# Nanobody variants against a bacterial TIGR01741 family protein

A tryptophan, the only one in the site, sits on a helix of the target, a bacterial TIGR01741 family protein. A methionine, tyrosines and aspartates share its helical stretch, and an acidic loop lies alongside. All structures and binding effects here are model predictions, so experiments might show something different.

Target sequence: MTFEEKQSEMYNKIANEISGMIPVEWEKVYTIAYLDDEGGEVVFNYTKPGSDELNYYTDISRDYNISEKIFDDLWMNLYYLFMNLRDLFK

Starting nanobody: EVQLVESGGGLVQPGGSLTLSCAASGSSINDYPMAWYRQAPGKKRELVAGITASGGTHYADSVKGRFTISRDNAKNSVYLQMNSLRAEDTAVYYCAVQRPGYKPSHHWGQGTLVTVSS

Modelled complex:
Amino acid sequence: MTFEEKQSEMYNKIANEISGMIPVEWEKVYTIAYLDDEGGEVVFNYTKPGSDELNYYTDISRDYNISEKIFDDLWMNLYYLFMNLRDLFK
Amino acid sequence: EVQLVESGGGLVQPGGSLTLSCAASGSSINDYPMAWYRQAPGKKRELVAGITASGGTHYADSVKGRFTISRDNAKNSVYLQMNSLRAEDTAVYYCAVQRPGYKPSHHWGQGTLVTVSS
């Protein structure tokens, strides 16, 4: 598998994971990761169809009554995908 | 507060195998992601493998295909099966609770030493 094919596969996995974390229809997602060797932070915001208003990932658990433990577990999977993406560029 | 004790390290030849164990006490680990870290002499501690509460796994690129992380909630324990060991795997191995944005630095125990030498 080429570098470009592996990169594309990893972007698709990240997009699919974020899509599964947003329990409503969305139009745009903005995401960024801040990673170091001991941990990191992954953030994403989204817009709903027909709106430019940003909805923050930190509000999903509250707004849609999802257990914080369940949401944190999903967030850990997203964090791991970003770690894999970072390792590709090492 | 949870307390974690690592065991199972030792001296092994290249190509060999070891199973590391992490016994938790004080609190259940069932709802928490868990991880193995390692620190070689003169190097920073690095994430080796992680496992989420739901069983999703992650591995550092250097150990993929050789190491397997697992958990046994009934025994409140986490394991690291290490196969095809190499000299560069020589390190002290640490178990930790892994959380969003959390760095597991203040609960480092003594760890368990793995030495891979011909």
């Amino acid at each position: 598998m080429t570098f470009e094919e592996k990169q594309s596969e990893m972007y698709n996995k990240i997009a699919n994971e974020i899509s599964g974390m947003i329990p409503v229809e969305w139009e745009k997602v903005y995401t960024i990761a801040y990673l170091d060797d001991e941990g990191g932070e992954v953030v994403f915001n989204y817009t709903k169809p027909g709106s430019d208003e940003l909805n923050y990932y930190t509000d999903i658990s509250r707004d849609y009554n999802i257990s914080e433990k369940i949401f944190d577990d999903l967030w850990m999977n997203l964090y791991y995908l970003f770690m894999n993406l970072r390792d590709l560029f090492k | 507060e949870v307390q974690l004790v690592e065991s199972g390290g030792g001296l092994v030849q290249p190509g060999g195998s070891l199973t590391l164990s992490c016994a938790a006490s004080g609190s259940s680990i069932n709802d928490y992601p868990m991880a193995w870290y390692r620190q070689a002499p003169g190097k920073k501690r690095e994430l080796v493998a992680g496992i989420t509460a739901s069983g999703g796994t992650h591995y550092a690129d250097s150990v993929k295909g050789r190491f397997t992380i697992s958990r046994d909630n009934a025994k409140n324990s986490v394991y690291l099966q290490m196969n095809s060991l190499r000299a560069e795997d020589t390190a002290v191995y640490y178990c930790a609770v892994q959380r969003p944005g959390y760095k597991p630095s203040h609960h480092w125990g003594q760890g368990t030493l793995v030495t891979v030498s011909s």

Numbering is sequential along each chain and follows no antibody scheme. In the starting binder, CDR1 places D31 in a salt bridge with target K69 and P33 against target M76. CDR2 meets target D73 through T52, A53 and S54, and target Y80 through H58. In CDR3, Q98 reaches target M76 and Y80, P100 rests on target D72, W75 and M76, and K103 pairs with target D36. Each mutant is made from, and compared with, the best design so far: the incumbent.

Mutant 1. Checked in silico, T52→E with G101→Y looks like a binder downgrade. In the incumbent, CDR2 T52 lies against target D73, and CDR3 G101 only grazes target E41 and W75. The mutant has no reliable pose. A glutamate beside target D73 could be repelled, but its effect cannot be separated from the tyrosine's.

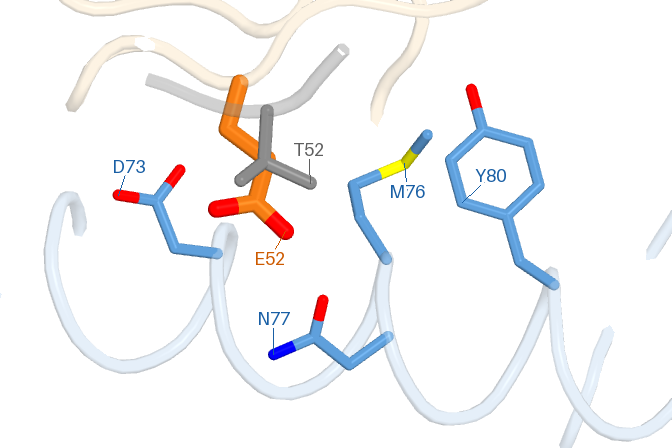
T52→E near target D73, M76, N77 and Y80, with the old side chain gray, the new one orange and target residues blue. In every panel, a dashed line is a polar contact in that particular model; the discussion ignores those that don't recur across predictions.

Mutant 2. Under R99→W and G101→Q, both in CDR3, predicted binding is worse. Binder R99 has no persistent target contact to lose, and G101 has very little. The mutant cannot be placed with confidence, so contacts do not explain the result; a change in loop shape is one possibility.

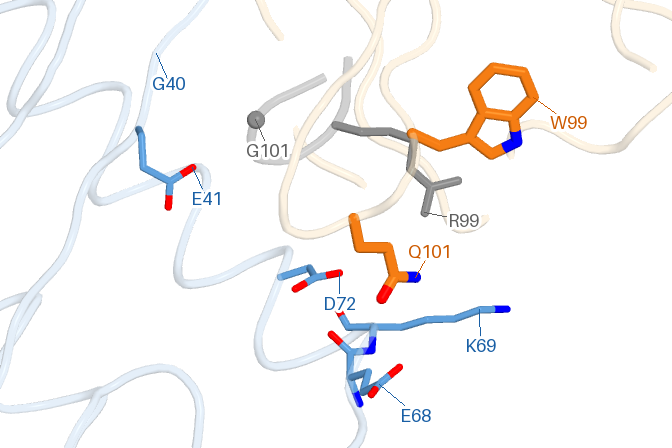
R99→W and G101→Q laid onto the incumbent's pose, near target G40, E41, E68, K69 and D72.

Mutant 3. Under H58→N, computed affinity goes down. The CDR2 histidine leans on target Y80, while the mutant's binding geometry is uncertain. Asparagine keeps some hydrogen-bonding ability but lacks a ring, which suggests that a broad face against the tyrosine is useful.

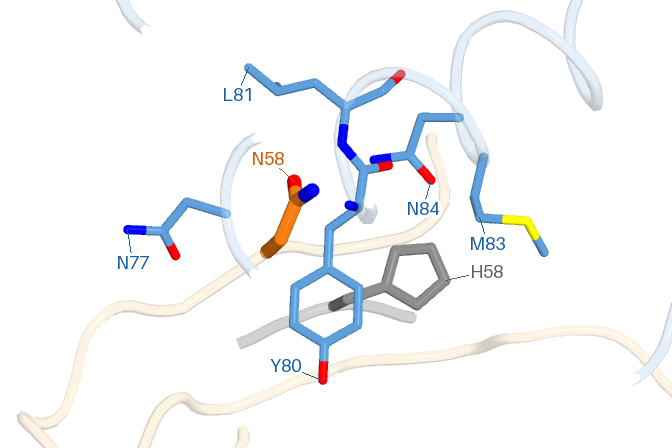
H58→N beside target N77, Y80, L81, M83 and N84.

Mutant 4. Modelled together, P33→F and H58→L look like a downgrade. The incumbent sets P33 against target M76 and H58 against target Y80; no trustworthy pose emerges for their replacements. Phenylalanine may crowd CDR1, and leucine again removes the ring at binder position 58. The starting design remains the incumbent.

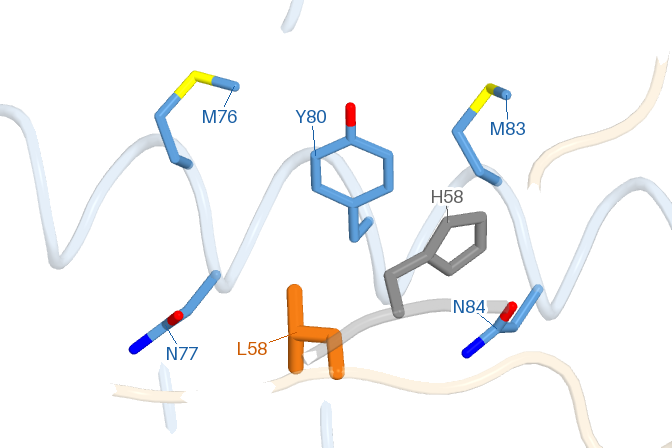
H58→L beside target M76, N77, Y80, M83 and N84.

Mutant 5. Under T52→I and P104→L, predicted binding is far better. Where T52 meets only target D73, isoleucine also reaches target M76 and Y80. In CDR3, P104 merely brushes target E38, whereas leucine settles against target G39, W75, M76 and Y79 and forms a backbone-to-backbone hydrogen bond with target G40. Binder Y37 also gains a hydrogen bond to the backbone of target E38. Added nonpolar burial and the backbone NH that proline lacks plausibly help, though neither substitution is isolated. Both are carried forward.

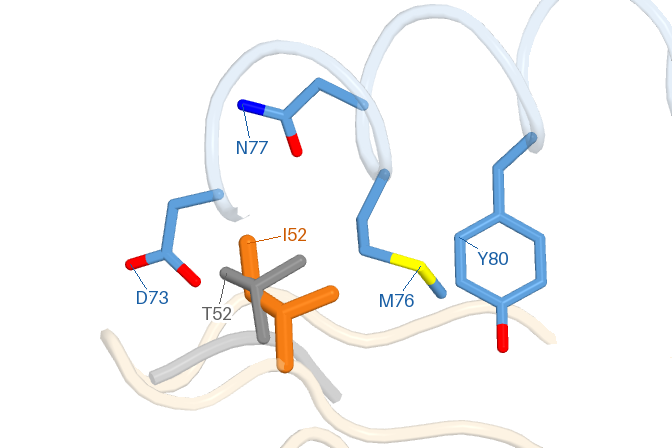
T52→I beside target D73, M76, N77 and Y80.

Mutant 6. Under I52→L and L104→N, modelled affinity drops sharply. Binder L52 keeps target M76 and Y80 but loses D73. Binder N104 gives up the hydrophobic cluster around target W75 and the bond to target G40, only skimming target E38. A polar amide probably suits that cluster poorly, although the altered branching at binder position 52 may contribute.

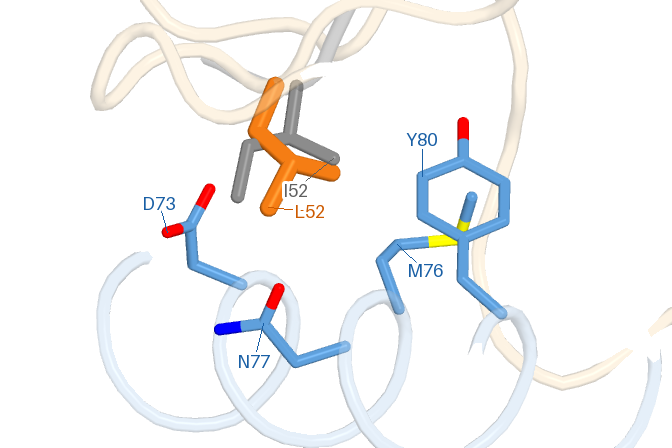
I52→L beside target D73, M76, N77 and Y80.

Mutant 7. In silico, A53→H with H58→V looks like a large downgrade. Binder H53 presses on target K69 and D73 but loses alanine's backbone hydrogen bond to D73. Binder V58 still touches target Y80, without a ring. Framework Y37 and R45 also let go of target E38, suggesting that these CDR2 changes shift the binder more widely.

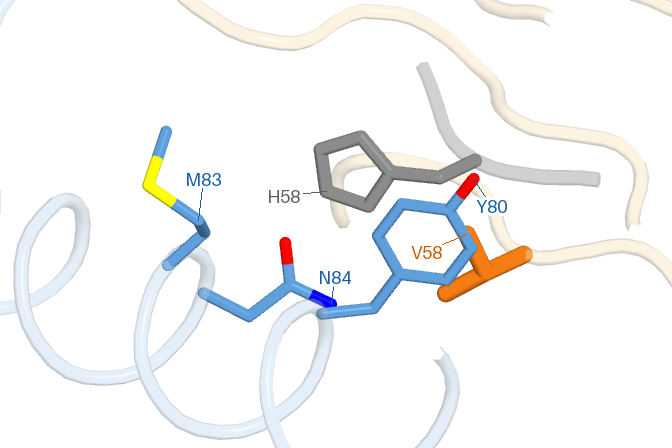
H58→V near target Y80, M83 and N84.

Mutant 8. Under G101→R, binding is predicted to be better. The glycine hardly reaches target Y57 and W75, while arginine forms salt bridges with target E68 and D72. A long, positive side chain appears well matched to this acidic stretch of helix. Binder A53 also picks up target K69, and the mutant becomes the incumbent.

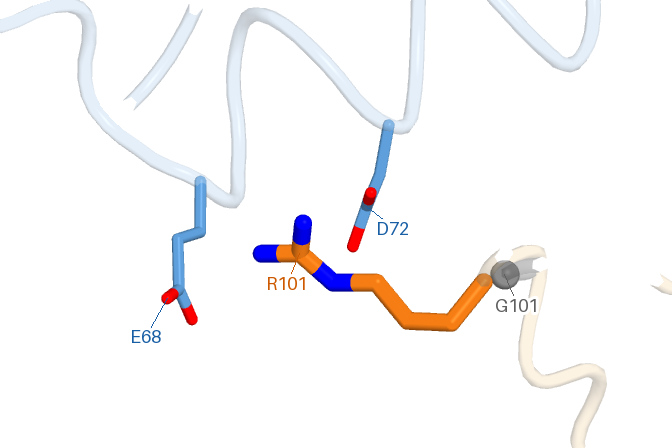
G101→R with target E68 and D72.

Mutant 9. Under Y102→N and L104→Q, expected affinity falls steeply. Binder Y102 lies on target T58 and L104 fills the patch around target W75, but neither replacement holds a lasting contact. Binder S54 also loses its backbone bond to target D73. Trading an aromatic and an aliphatic side chain for amides probably strips CDR3 of much of its grip.

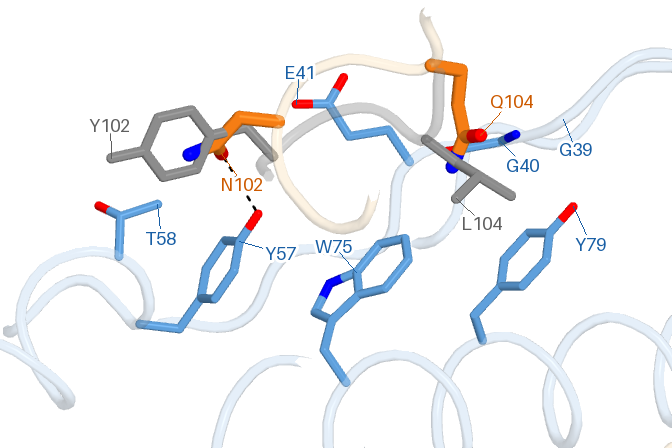
Y102→N and L104→Q among target G39, G40, E41, Y57, T58, W75 and Y79.

Mutant 10. Checked computationally, P33→E with S54→D looks like a major downgrade. Binder E33 keeps the contact with target M76. Binder D54 keeps the backbone hydrogen bond to target D73 but loses the one made by serine's hydroxyl. Both new carboxylates sit close to that aspartate, making charge repulsion a likely cause.

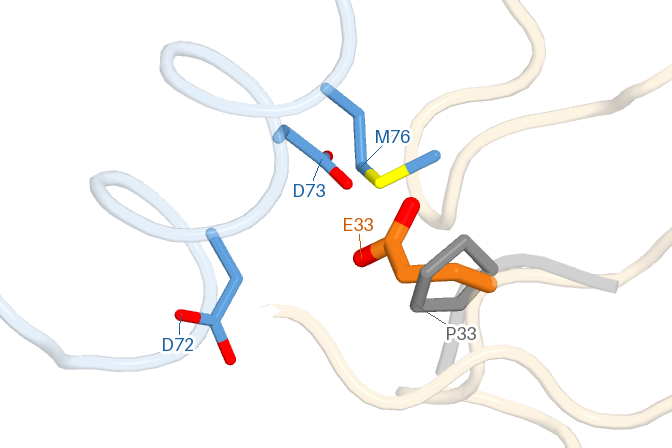
P33→E near target D72, D73 and M76.

Mutant 11. Under L104→F and H106→S, computed binding is far worse. Phenylalanine still meets target W75 and M76 and spreads over target E38 to G40, but misses target Y79 and the backbone bond to G40. Binder S106 loses histidine's hydrogen bond to the backbone of target E38. Shape may matter as well as hydrophobicity at binder position 104, though either substitution could account for the loss.

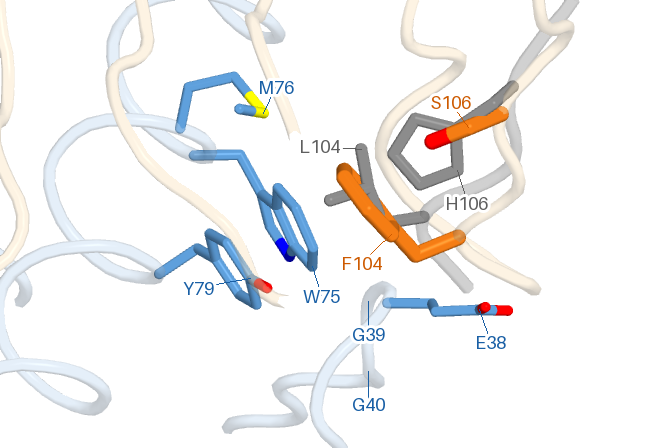
L104→F and H106→S with target E38, G39, G40, W75, M76 and Y79.

Mutant 12. Under S54→P, predicted affinity goes far down. Serine hydrogen-bonds to target D73 through both backbone and side chain. Proline has neither an amide hydrogen nor a hydroxyl to donate, and scarcely meets the aspartate. The salt bridge from binder D31 to target K69 also disappears. This single substitution suggests that the donors at binder position 54 help anchor the interface.

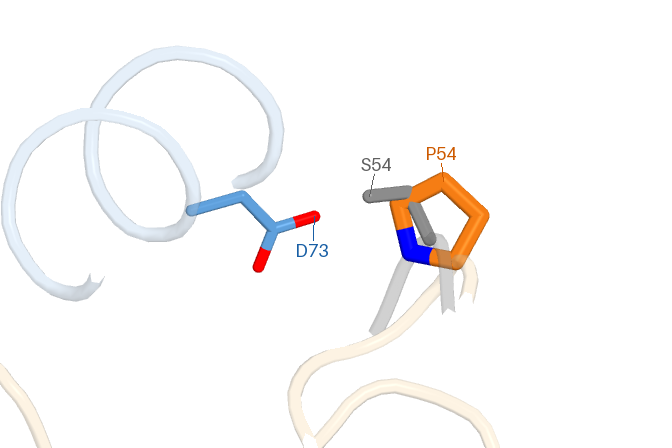
S54→P beside target D73.

Mutant 13. In the model, N30→S with K103→R looks like a wash. Either residue at binder position 30 only grazes target K69. Binder R103 retains lysine's contact with target E41 and adds salt bridges to target D36 and E41. These bring no evident benefit, perhaps because pairing exposed charges costs them their hydration. The incumbent stays.

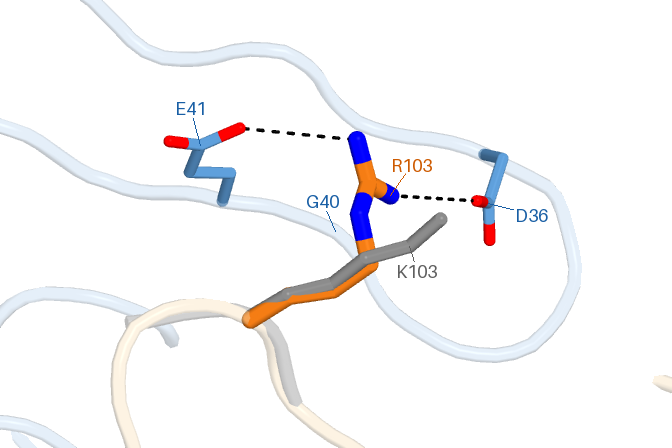
K103→R near target D36, G40 and E41.

Mutant 14. Under A53→S and R101→G, predicted binding is essentially unaffected. Serine keeps alanine's contacts and adds a side-chain hydrogen bond to target D73, while glycine surrenders the salt bridges to target E68 and D72. Since arginine alone is favored in mutant 8, a gain in CDR2 may be offsetting a loss in CDR3. Neither substitution is kept.

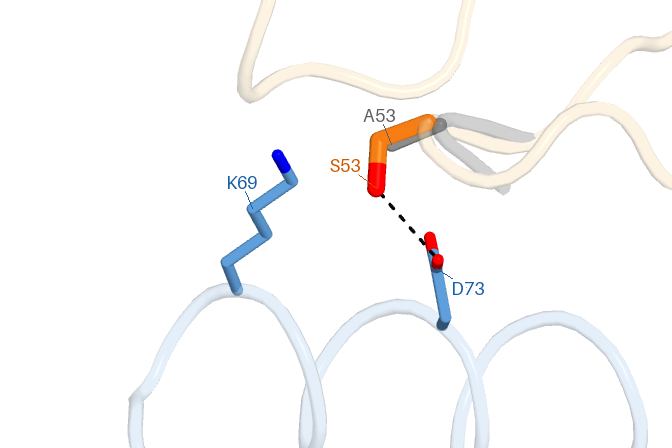
A53→S with target K69 and D73.

Mutant 15. Under D31→Q and L104→T, computed affinity goes down heavily. Binder Q31 still touches target K69 but, being neutral, cannot form the salt bridge. Binder T104 makes no stable contact, and is probably too short and polar to replace leucine around target W75. How the loss divides between them is unresolved.

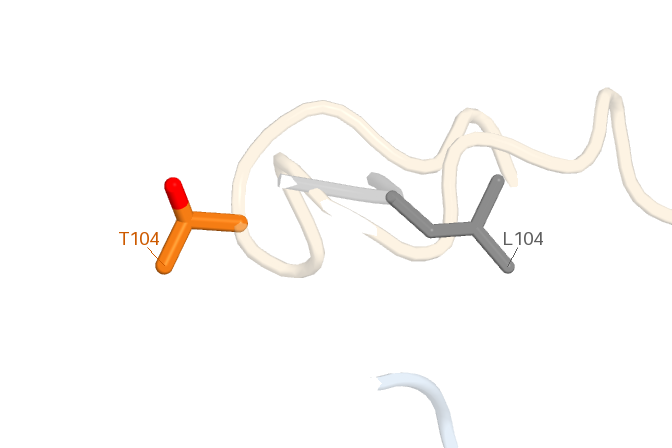
L104→T with the old binder laid onto the new pose, where no target residue is near enough to draw.

Mutant 16. Checked in silico, P100→Q with L104→F looks like a severe downgrade. Both original CDR3 residues bear on target W75 and M76, and the mutant yields no dependable pose. Enlarging both may spoil the loop's fit to the helix, but there are no new contacts to confirm this.

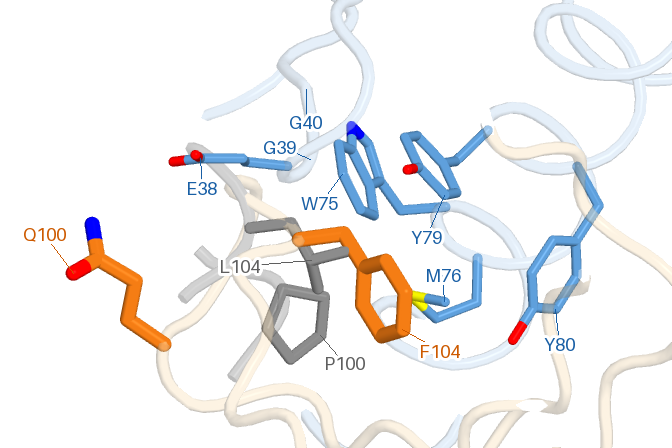
P100→Q and L104→F near target E38, G39, G40, W75, M76, Y79 and Y80.

Mutant 17. Under A53→T and H58→W, modelled binding is better. Threonine preserves alanine's contacts, nestles against target D73 and donates a side-chain hydrogen bond to it, as serine does in mutant 14. Tryptophan keeps target Y80, extends to target M83 and hydrogen-bonds to target N84, consistent with a preference for a ring here. Binder Y102 also gains a backbone hydrogen bond to target Y57. Either substitution could supply the improvement, and both are carried forward.

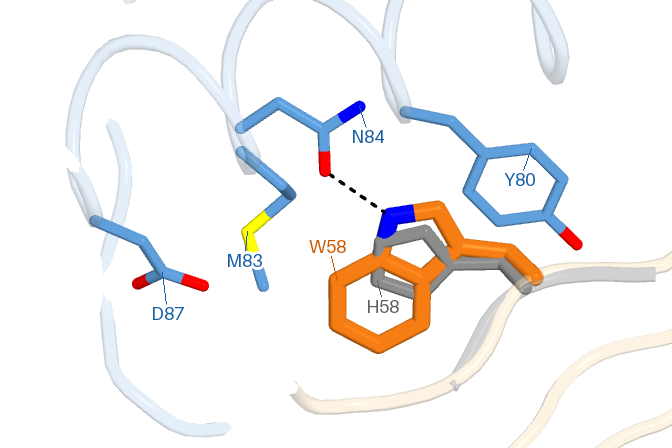
H58→W with target Y80, M83, N84 and D87.

Mutant 18. Under P100→L, predicted affinity drops by a wide margin. Leucine retains target W75 and M76 but loses proline's contact with target D72. Binder D31 no longer lies against target K69, and binder Y102 loses its bond to target Y57. Proline's compact, rigid ring probably sets a CDR3 shape that leucine cannot hold, and it stays in place.

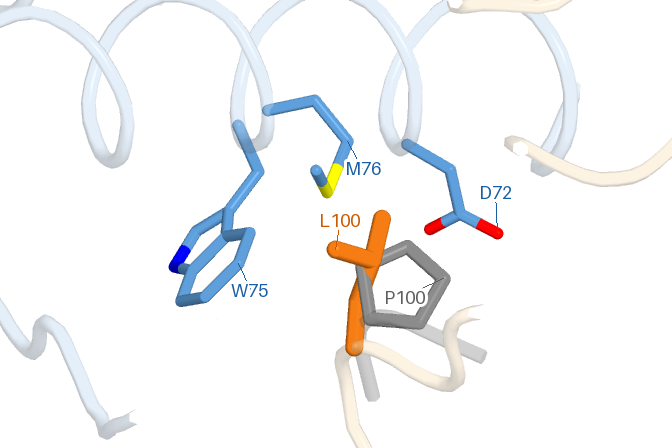
P100→L beside target D72, W75 and M76.

The best design overall is mutant 17, carrying T52→I, A53→T, H58→W, G101→R and P104→L. It is predicted to bind far better than the start, with a confidently modelled interface.

Final sequence: EVQLVESGGGLVQPGGSLTLSCAASGSSINDYPMAWYRQAPGKKRELVAGIITSGGTWYADSVKGRFTISRDNAKNSVYLQMNSLRAEDTAVYYCAVQRPRYKLSHHWGQGTLVTVSS

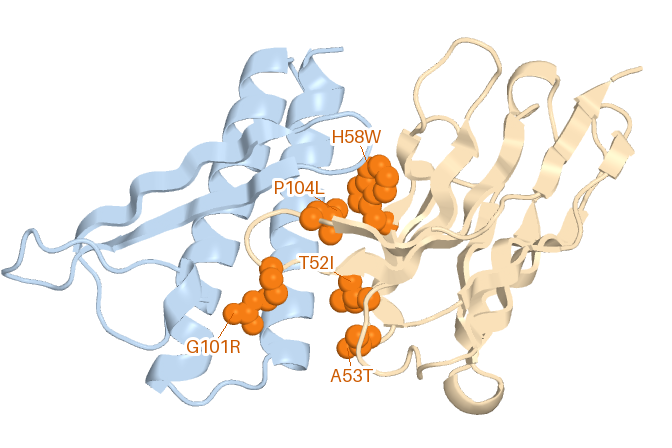
The whole final complex, with the target pale blue, the binder pale orange and side chains that differ from the start as orange spheres.

Against this target, the predictions favor close-fitting nonpolar cover for target W75, M76, Y79 and Y80. The binder supplies it with leucine at 104, which also bonds to the backbone of target G40, isoleucine at 52, proline at 100 and a large aromatic at 58. Several of these preferences rest on paired substitutions, so their individual weights are uncertain.

Around that core, the predictions favor small hydroxyl-bearing residues at binder positions 53 and 54, donating hydrogen bonds to target D73, and arginine at 101, which pairs with target E68 in the final model. Binder D31 complements target K69, while binder Y37, R45, H106 and W108 gather around target E38.

The models disfavor acidic side chains near target D73, proline at binder position 54, leucine at 100 and loss of the ring at 58. Every mutant that replaces binder L104, whether with a polar residue or phenylalanine, is predicted to bind far worse, though each carries a second change. Extra salt bridges, as at binder position 103, do not necessarily improve predicted binding.